Minibinder mutations against a thioredoxin-dependent peroxiredoxin

A tryptophan set in a loop, next to a helical stretch rich in aromatic residues and methionines, marked the site on this target, a thioredoxin-dependent peroxiredoxin from Candidatus Lambdaproteobacteria.

Target sequence: MKLQAGDLAPQFQALDHEGNQVELAGYRGQWVLLSFYRYASCPFCNLRVHHLSQRAEELKKQNLQLIGIFQSPPEAIKQHAGARNLSFPLVSDPAQSLYRQFSLGTSWWGVFSGMVFKMPTLMQAMANGFWPGSIEGEFTQMPADFLIAPSGKVVLAKYGKDLGDHLSLDEVLSQVVQLSQPPLAEEAV

The binder was a 66-residue minibinder with two helices, and it began without a reliably modelled position on the target.

Starting sequence: SKEEKEEILKGKDKLIDVVRDVFDGAIKELEEKGASEEKLKKAEEGKKNFIEQIRKMQKEIEEESQ

Structure prediction before any mutation:
């Protein structure tokens, strides 16, 4: 069953592409943007990771932590999305256990529509040097993003409708800012 | 859905032509910028793998529609 705002995020413990342990429970007290990508050489995924890394200082100021998940083995992640010096972990999930735990789906339509409507994005990815290579896991795997509050509750859940459909980072940051403010005192007369 | 499968099948050859043209244009640009022969070879292999997956997808949908 798909997650929605108010649900507790499923807990997990996994290894990132560098062999470091990533445990979602260890992020309690911090905001987390948990992003499920497709496969390590996917041009759309690499462009997204690139854009996130460009805004790393802005994310750091808001104490927003990033975790990325790929279907690919660690070696493939290191060759592609993980080849850059990232400030956040990329988890390897070749068995797709985390994909199932978070109720991610696949879509032939999402691939087709993404190719038709996001061709300029594909061109941009390749202009940045993000070329497709080997494909690990399901080619039709859709992405998803989950904004998780310091309490461990999901605040935003987006199950991508096409292969490049992710939460807007501006929307994520707006929610983090708004929800991190102390509640206003109710004025009594 | 049946309507989504029909739309994909109706556009199958056109989609592959568009994807091929995009890859070919990007590879030409990479070549004009002086990319190494190894980089160009990897780009061509990436194009081939990507198109092969699209063809596989369309073939599976055709077989399910019969």
């Amino acid at each position: 069953m798909k997650l929605q705002a108010g649900d507790l995020a499923p807990q997990f413990q996994a290894l990132d592409h560098e062999g470091n342990q990533v445990e979602l429970a260890g992020y309690r007290g911090q905001w987390v943007l948990l992003s499920f990508y497709r496969y390590a050489s996917c041009p759309f995924c690499n462009l997204r990771v690139h854009h996130l890394s460009q805004r790393a200082e802005e994310l750091k100021k808001q104490n927003l932590q990033l975790i990325g998940i790929f279907q690919s083995p660690p070696e493939a992640i290191k060759q592609h999305a993980g080849a850059r010096n990232l400030s956040f972990p990329l988890v390897s999930d070749p068995a797709q256990s985390l994909y199932r735990q978070f109720s991610l789906g696949t879509s032939w339509w999402g691939v087709f529509s993404g190719m038709v409507f996001k061709m300029p994005t594909l061109m941009q990815a390749m202009a940045n040097g993000f070329w497709p290579g080997s494909i690990e896991g399901e080619f039709t795997q859709m992405p998803a993003d989950f904004l998780i509050a310091p309490s461990g509750k999901v605040v935003l859940a987006k199950y991508g409708k096409d292969l490049g459909d992710h939460l807007s980072l501006d929307e994520v940051l707006s929610q983090v800012v708004q929800l991190s403010q102390p509640p206003l005192a109710e004025e009594a007369v | 859905s049946k309507e989504e499968k029909e739309e994909i099948l109706k556009g199958k050859d056109k989609l592959i032509d568009v994807v091929r043209d995009v890859f070919d244009g990007a590879i030409k640009e990479l070549e004009e910028k002086g990319a190494s022969e190894e980089k160009l070879k990897k780009a061509e292999e990436g194009k081939k793998n990507f198109i092969e997956q699209i063809r596989k997808m369309q073939k599976e949908i055709e077989e399910e529609s019969q």

Every structure and outcome here came from computational prediction, and none was measured in a lab. A script chose the mutations, and each variant was built from and compared with the best design so far, called the reference.

Variant 1. Lys5, in the binder's first helix, was mutated to Leu; the lysine had no dependable contacts. Adding this mutation was predicted to make binding weaker, and the starting design remained the reference. The variant could not be placed reliably either, so contacts offered no explanation.

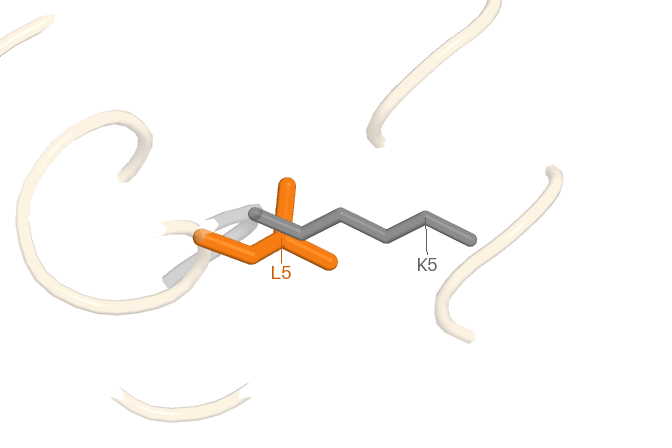
Lys5 to Leu, with the old binder laid onto the new pose, the old side chain gray and the new one orange; target residues, blue in close-ups, were too distant to draw. Throughout, dashed lines are the polar contacts of just the one model drawn; only those that persist from model to model count as bonds in the text.

Variant 2. Phe23, in the binder's first helix and also without known partners, was mutated to Tyr. With this change, predicted binding went down, and it was dropped. The ring gained a hydroxyl, but the binder's position stayed uncertain.

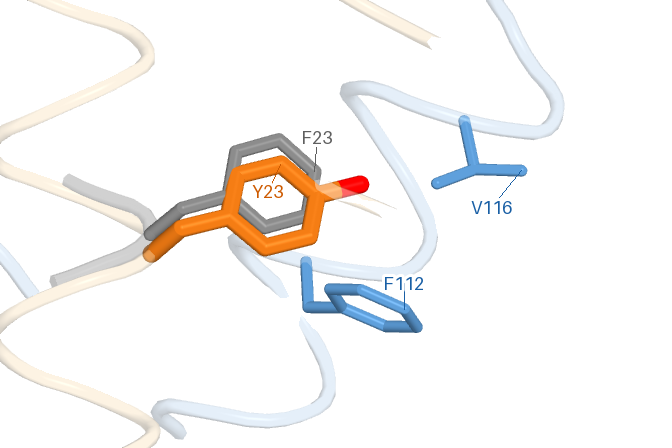
Phe23 to Tyr, with the old binder laid onto the new pose, beside target Phe112 and Val116.

Variant 3. Gln53, in the binder's second helix, was mutated to Met; its contacts were likewise unknown. Of the two designs, the better predicted binder was the reference. Trading a polar amide for a nonpolar thioether gave no trustworthy complex from which to read a cause.

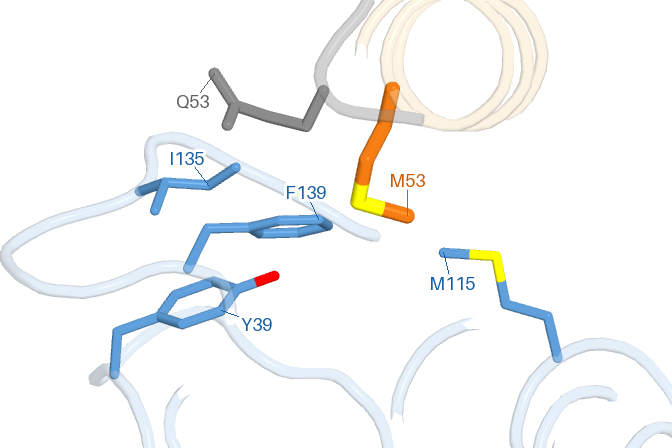
Gln53 to Met, with target Tyr39, Met115, Ile135 and Phe139.

Variant 4. Binder Phe23, still without assignable contacts, was mutated to Gln. If tested, this variant would be expected to come out behind the reference. A polar side chain in place of the ring left the docking unresolved.

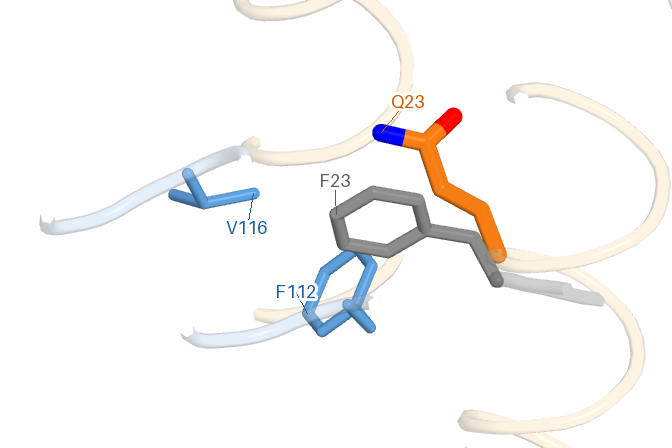
Phe23 to Gln, with the old binder laid onto the new pose, beside target Phe112 and Val116.

Variant 5. The same binder residue, Phe23, was mutated to Trp. Adding the larger ring system was predicted to weaken binding, so Phe stayed. Again the modelled complex was too uncertain to show why.

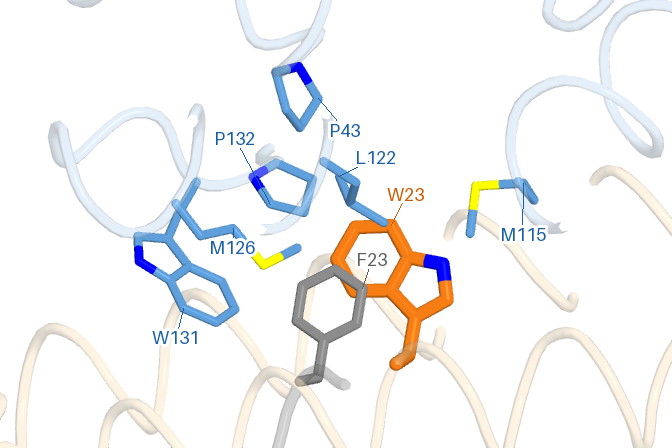
Phe23 to Trp, with target Pro43, Met115, Leu122, Met126, Trp131 and Pro132.

Variant 6. Lys56, in the binder's second helix and with no established partners, was mutated to Tyr. Predicted binding went up sharply, and the variant became the reference. The binder now had a credible pose, with Tyr56 against target Trp108, Ile135 and Phe139. A broad aromatic ring probably suited this nonpolar cluster better than a flexible, charged lysine, and may have anchored the binder by spanning the target's helix and loop.

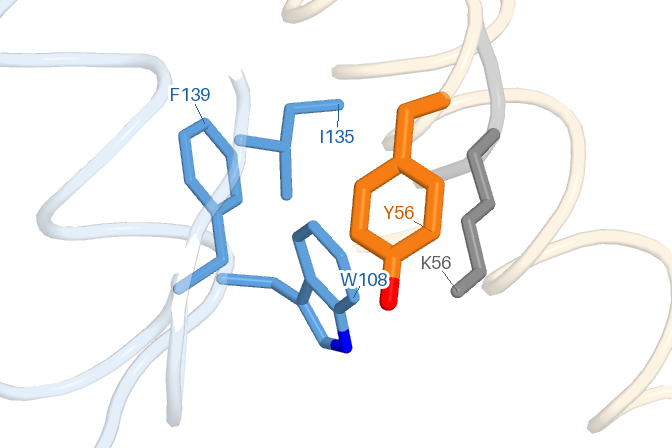
Lys56 to Tyr, with target Trp108, Ile135 and Phe139.

Variant 7. Val19, in the binder's first helix, was mutated to Ser; the valine had only grazed target Met119. Of the two designs, the better predicted binder was the variant, which became the reference, carrying both Tyr56 and Ser19. Serine also just brushed Met119, but elsewhere binder Glu7 now met target Trp109, and binder Ala26 met target Trp131. The smaller side chain may have let the helix settle closer along its length.

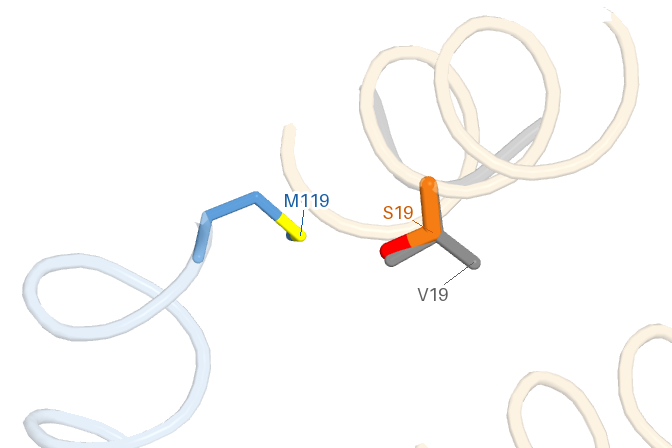
Val19 to Ser, with target Met119.

Variant 8. Binder Tyr56, which lay against target Trp108, Ile135 and Phe139, was mutated to Phe. The variant was expected to come out about level with the reference, and Tyr was kept. Phenylalanine reached the same residues, suggesting that the ring did the work and the hydroxyl added little.

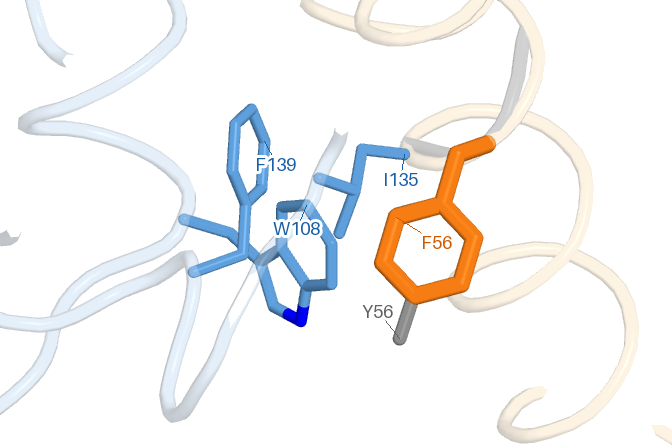
Tyr56 to Phe, with target Trp108, Ile135 and Phe139.

Variant 9. Val18, in the binder's first helix and in marginal contact with target Met119, was mutated to Thr. Adding this mutation was predicted to leave binding much the same, and it was not adopted. Threonine, similar in shape, was just as peripheral, which probably made its polarity unimportant.

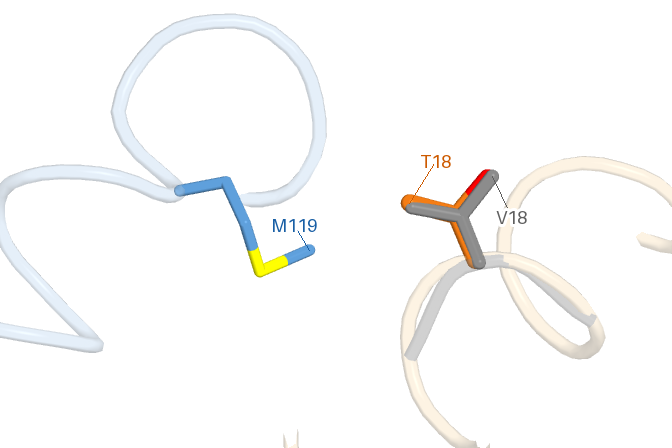
Val18 to Thr, with target Met119.

Variant 10. Binder Ser19, which scarcely reached target Met119, was mutated to Leu. Predicted binding went down steeply, and Ser stayed. Leucine pressed against target Met115 and Met119, binder Ile27 reached target Trp131, and binder Phe50 and Ile54 reached target Phe139. However, binder Leu15, Phe23 and Lys42 parted from target Val116, Leu122 and Trp131, respectively. The added bulk seemed to shift the binder into a poorer fit despite the new contacts.

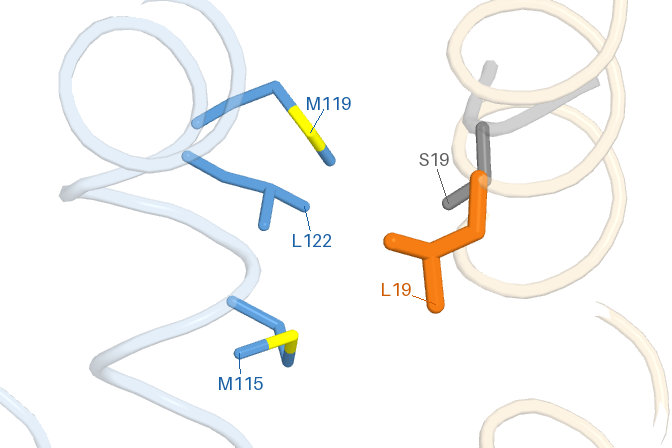
Ser19 to Leu, with target Met115, Met119 and Leu122.

Variant 11. Glu4, near the start of the binder's first helix and resting on target Trp109, was mutated to Phe. Neither design was clearly the better predicted binder, so the reference stood. Phenylalanine also rested on Trp109; pairing aromatic rings apparently offered little at this end of the interface.

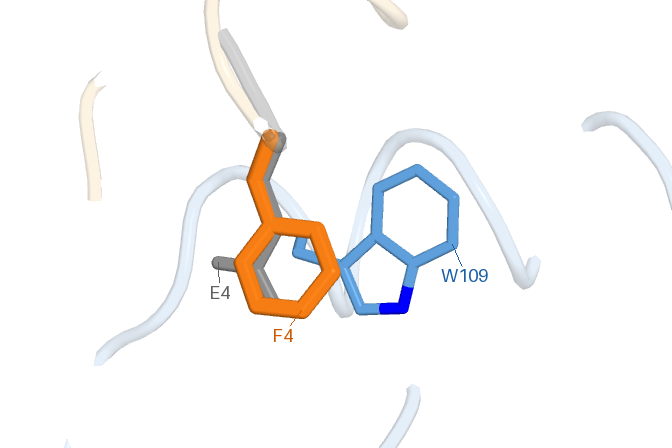
Glu4 to Phe, with target Trp109.

Variant 12. Leu15, in the binder's first helix and nestled among target Phe112, Met115 and Val116, was mutated to Ala. If tested, the variant would be expected to trail the reference, and it was discarded. Alanine retained only Phe112. Binder Met57 picked up target Val111 and Phe139, but this apparently did not replace leucine's coverage of the nonpolar helix face.

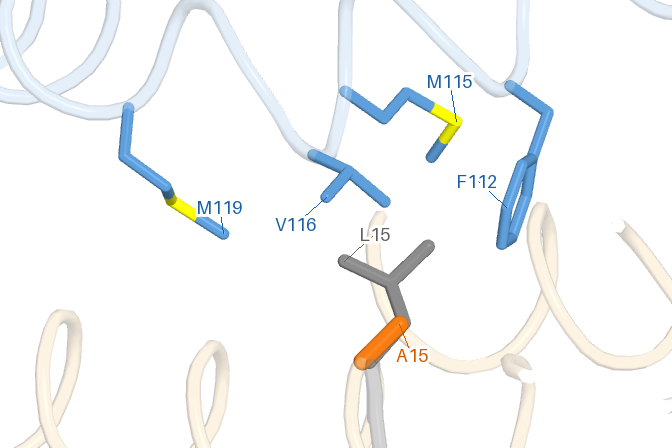
Leu15 to Ala, with target Phe112, Met115, Val116 and Met119.

Variant 13. Glu7, in the binder's first helix and lying against target Trp109, was mutated to Tyr. Adding the ring made no real difference to predicted binding, and Glu was kept. Tyrosine held Trp109 and extended to target Phe112, so the contacts did not explain the lack of gain.

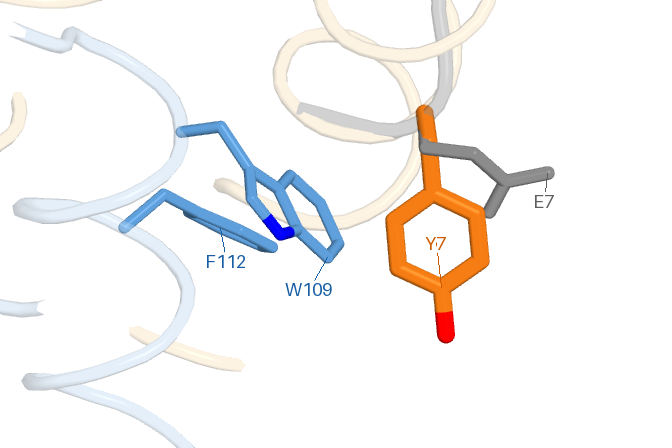
Glu7 to Tyr, with target Trp109 and Phe112.

Variant 14. Binder Gln53 was mutated to Leu. In the reference, it hydrogen-bonded to the backbone of target Gly133 and lay against Ile135 and Phe139. Predicted binding fell a long way, and Gln stayed. Leucine kept the nonpolar contacts but lost the hydrogen bond, and binder Glu7 came away from target Trp109. The amide probably satisfied the loop's backbone and helped position the binder, a reading consistent with the earlier setback for Met.

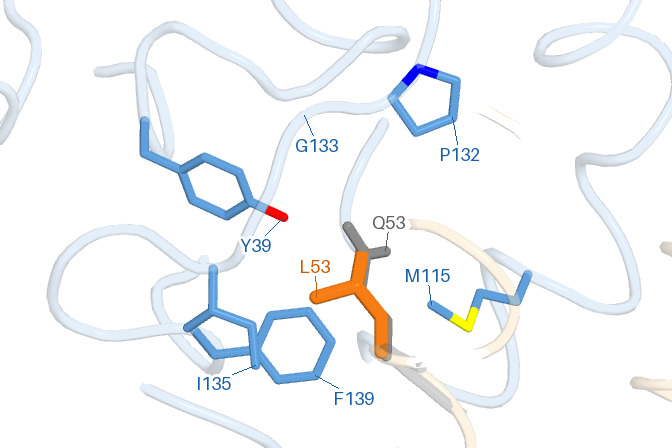
Gln53 to Leu, with target Tyr39, Met115, Pro132, Gly133, Ile135 and Phe139.

Variant 15. Binder Ser19, at the fringe of target Met119, was mutated to Met. Of the two designs, the reference was the better predicted binder and was retained. The new methionine and binder Val18 both leaned on target Met119, while binder Phe23 lost target Leu122, as it had with Leu19. Bulk here again appeared to disturb neighbouring packing, with methionine's flexibility perhaps making it less costly than leucine.

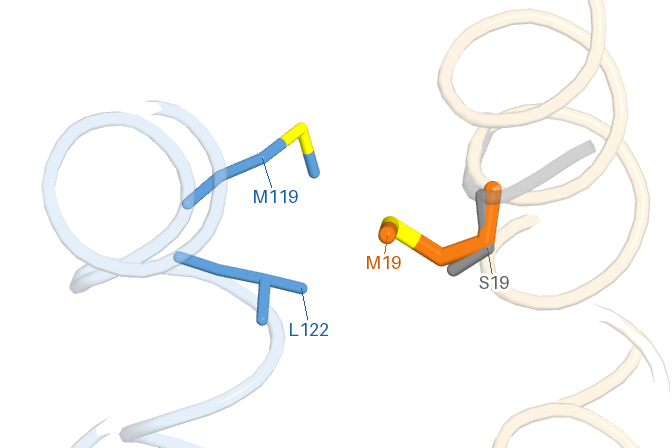
Ser19 to Met, with target Met119 and Leu122.

Variant 16. Binder Phe23, by now seated among target Leu122, Met126, Trp131 and Pro132, was mutated to Leu. The variant was expected to finish behind the reference and was not kept. Leucine held only Met126. Binder Ala26 moved from target Trp131 to Met123, and binder Phe50 gained target Met119. Leucine was probably too small to fill the pocket. Tyr, Gln and Trp may have been too polar or too large, although they were tried before the binder had a reliable pose.

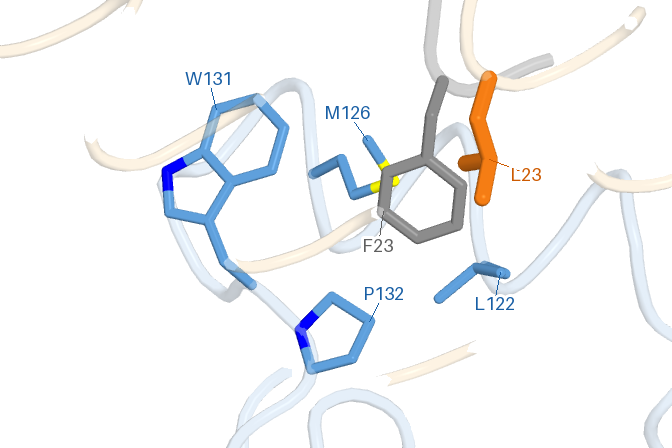
Phe23 to Leu, with target Leu122, Met126, Trp131 and Pro132.

Variant 17. Binder Glu4, in contact with target Trp109, was mutated to Asp. Shortening the side chain was predicted to leave binding essentially unchanged, so the reference stood. Aspartate still met Trp109, and together with the Phe result this suggested a tolerant position.

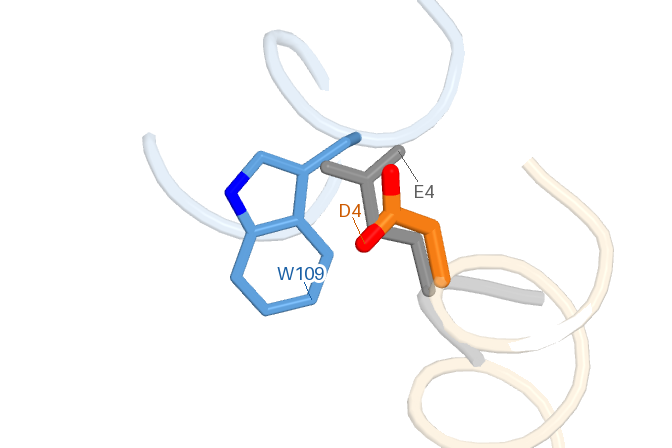
Glu4 to Asp, with target Trp109.

Variant 18. Leu30, late in the binder's first helix and resting on target Trp131, was mutated to Arg. Predicted binding stayed roughly where it was, and Leu was kept. Arginine preserved the Trp131 contact and hydrogen-bonded to the backbone of target Met126 and Ala127. The cost of ordering a long, charged side chain and stripping away its water may have cancelled that benefit.

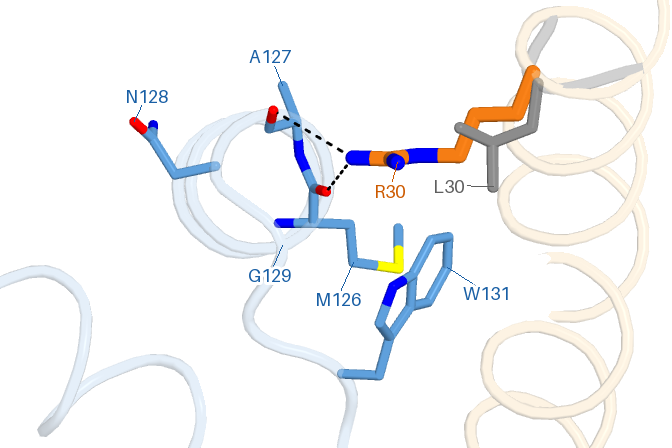
Leu30 to Arg, with target Met126, Ala127, Asn128, Gly129 and Trp131.

The best design overall was variant 7, which combined Lys56 to Tyr with Val19 to Ser. Its interface was modelled with confidence, and it was predicted to bind far better than the starting design.

Final sequence: SKEEKEEILKGKDKLIDVSRDVFDGAIKELEEKGASEEKLKKAEEGKKNFIEQIRYMQKEIEEESQ

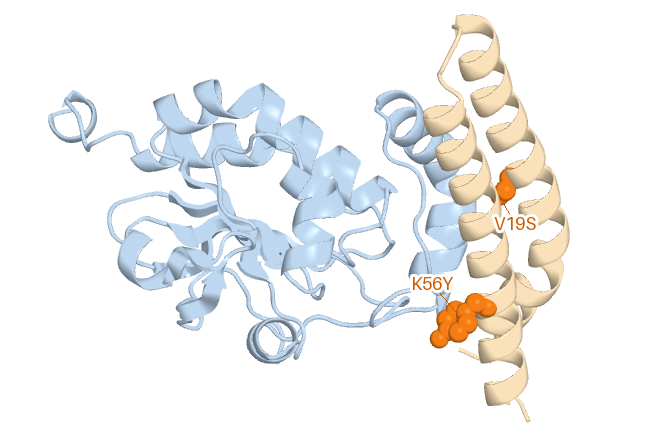
The whole final complex, with the target pale blue, the binder pale orange and the mutated side chains, Ser19 and Tyr56, as orange spheres.

The predictions favored a binder that covered the target's nonpolar helix face and hydrogen-bonded to the adjoining loop. On the binder's second helix, they favored an aromatic ring at position 56, either Tyr or Phe, against target Trp108, Ile135 and Phe139, and Gln at 53 to engage the backbone of target Gly133. On the first helix, they favored Phe at 23 for the pocket beside target Trp131, a sizeable nonpolar residue such as Leu at 15, and a small one such as Ser at 19. Binder Ile8, Val22, Asn49, Phe50 and Met57 were among the other interface residues, but were never varied.

The changes to avoid, by the same predictions, were Lys at binder position 56, nonpolar replacements at 53, bulk at 19, truncation at 15, and Tyr, Trp, Gln or Leu at 23. The substitutions tried at 4, 7, 18 and 30 made little difference to computed binding, even when they added contacts.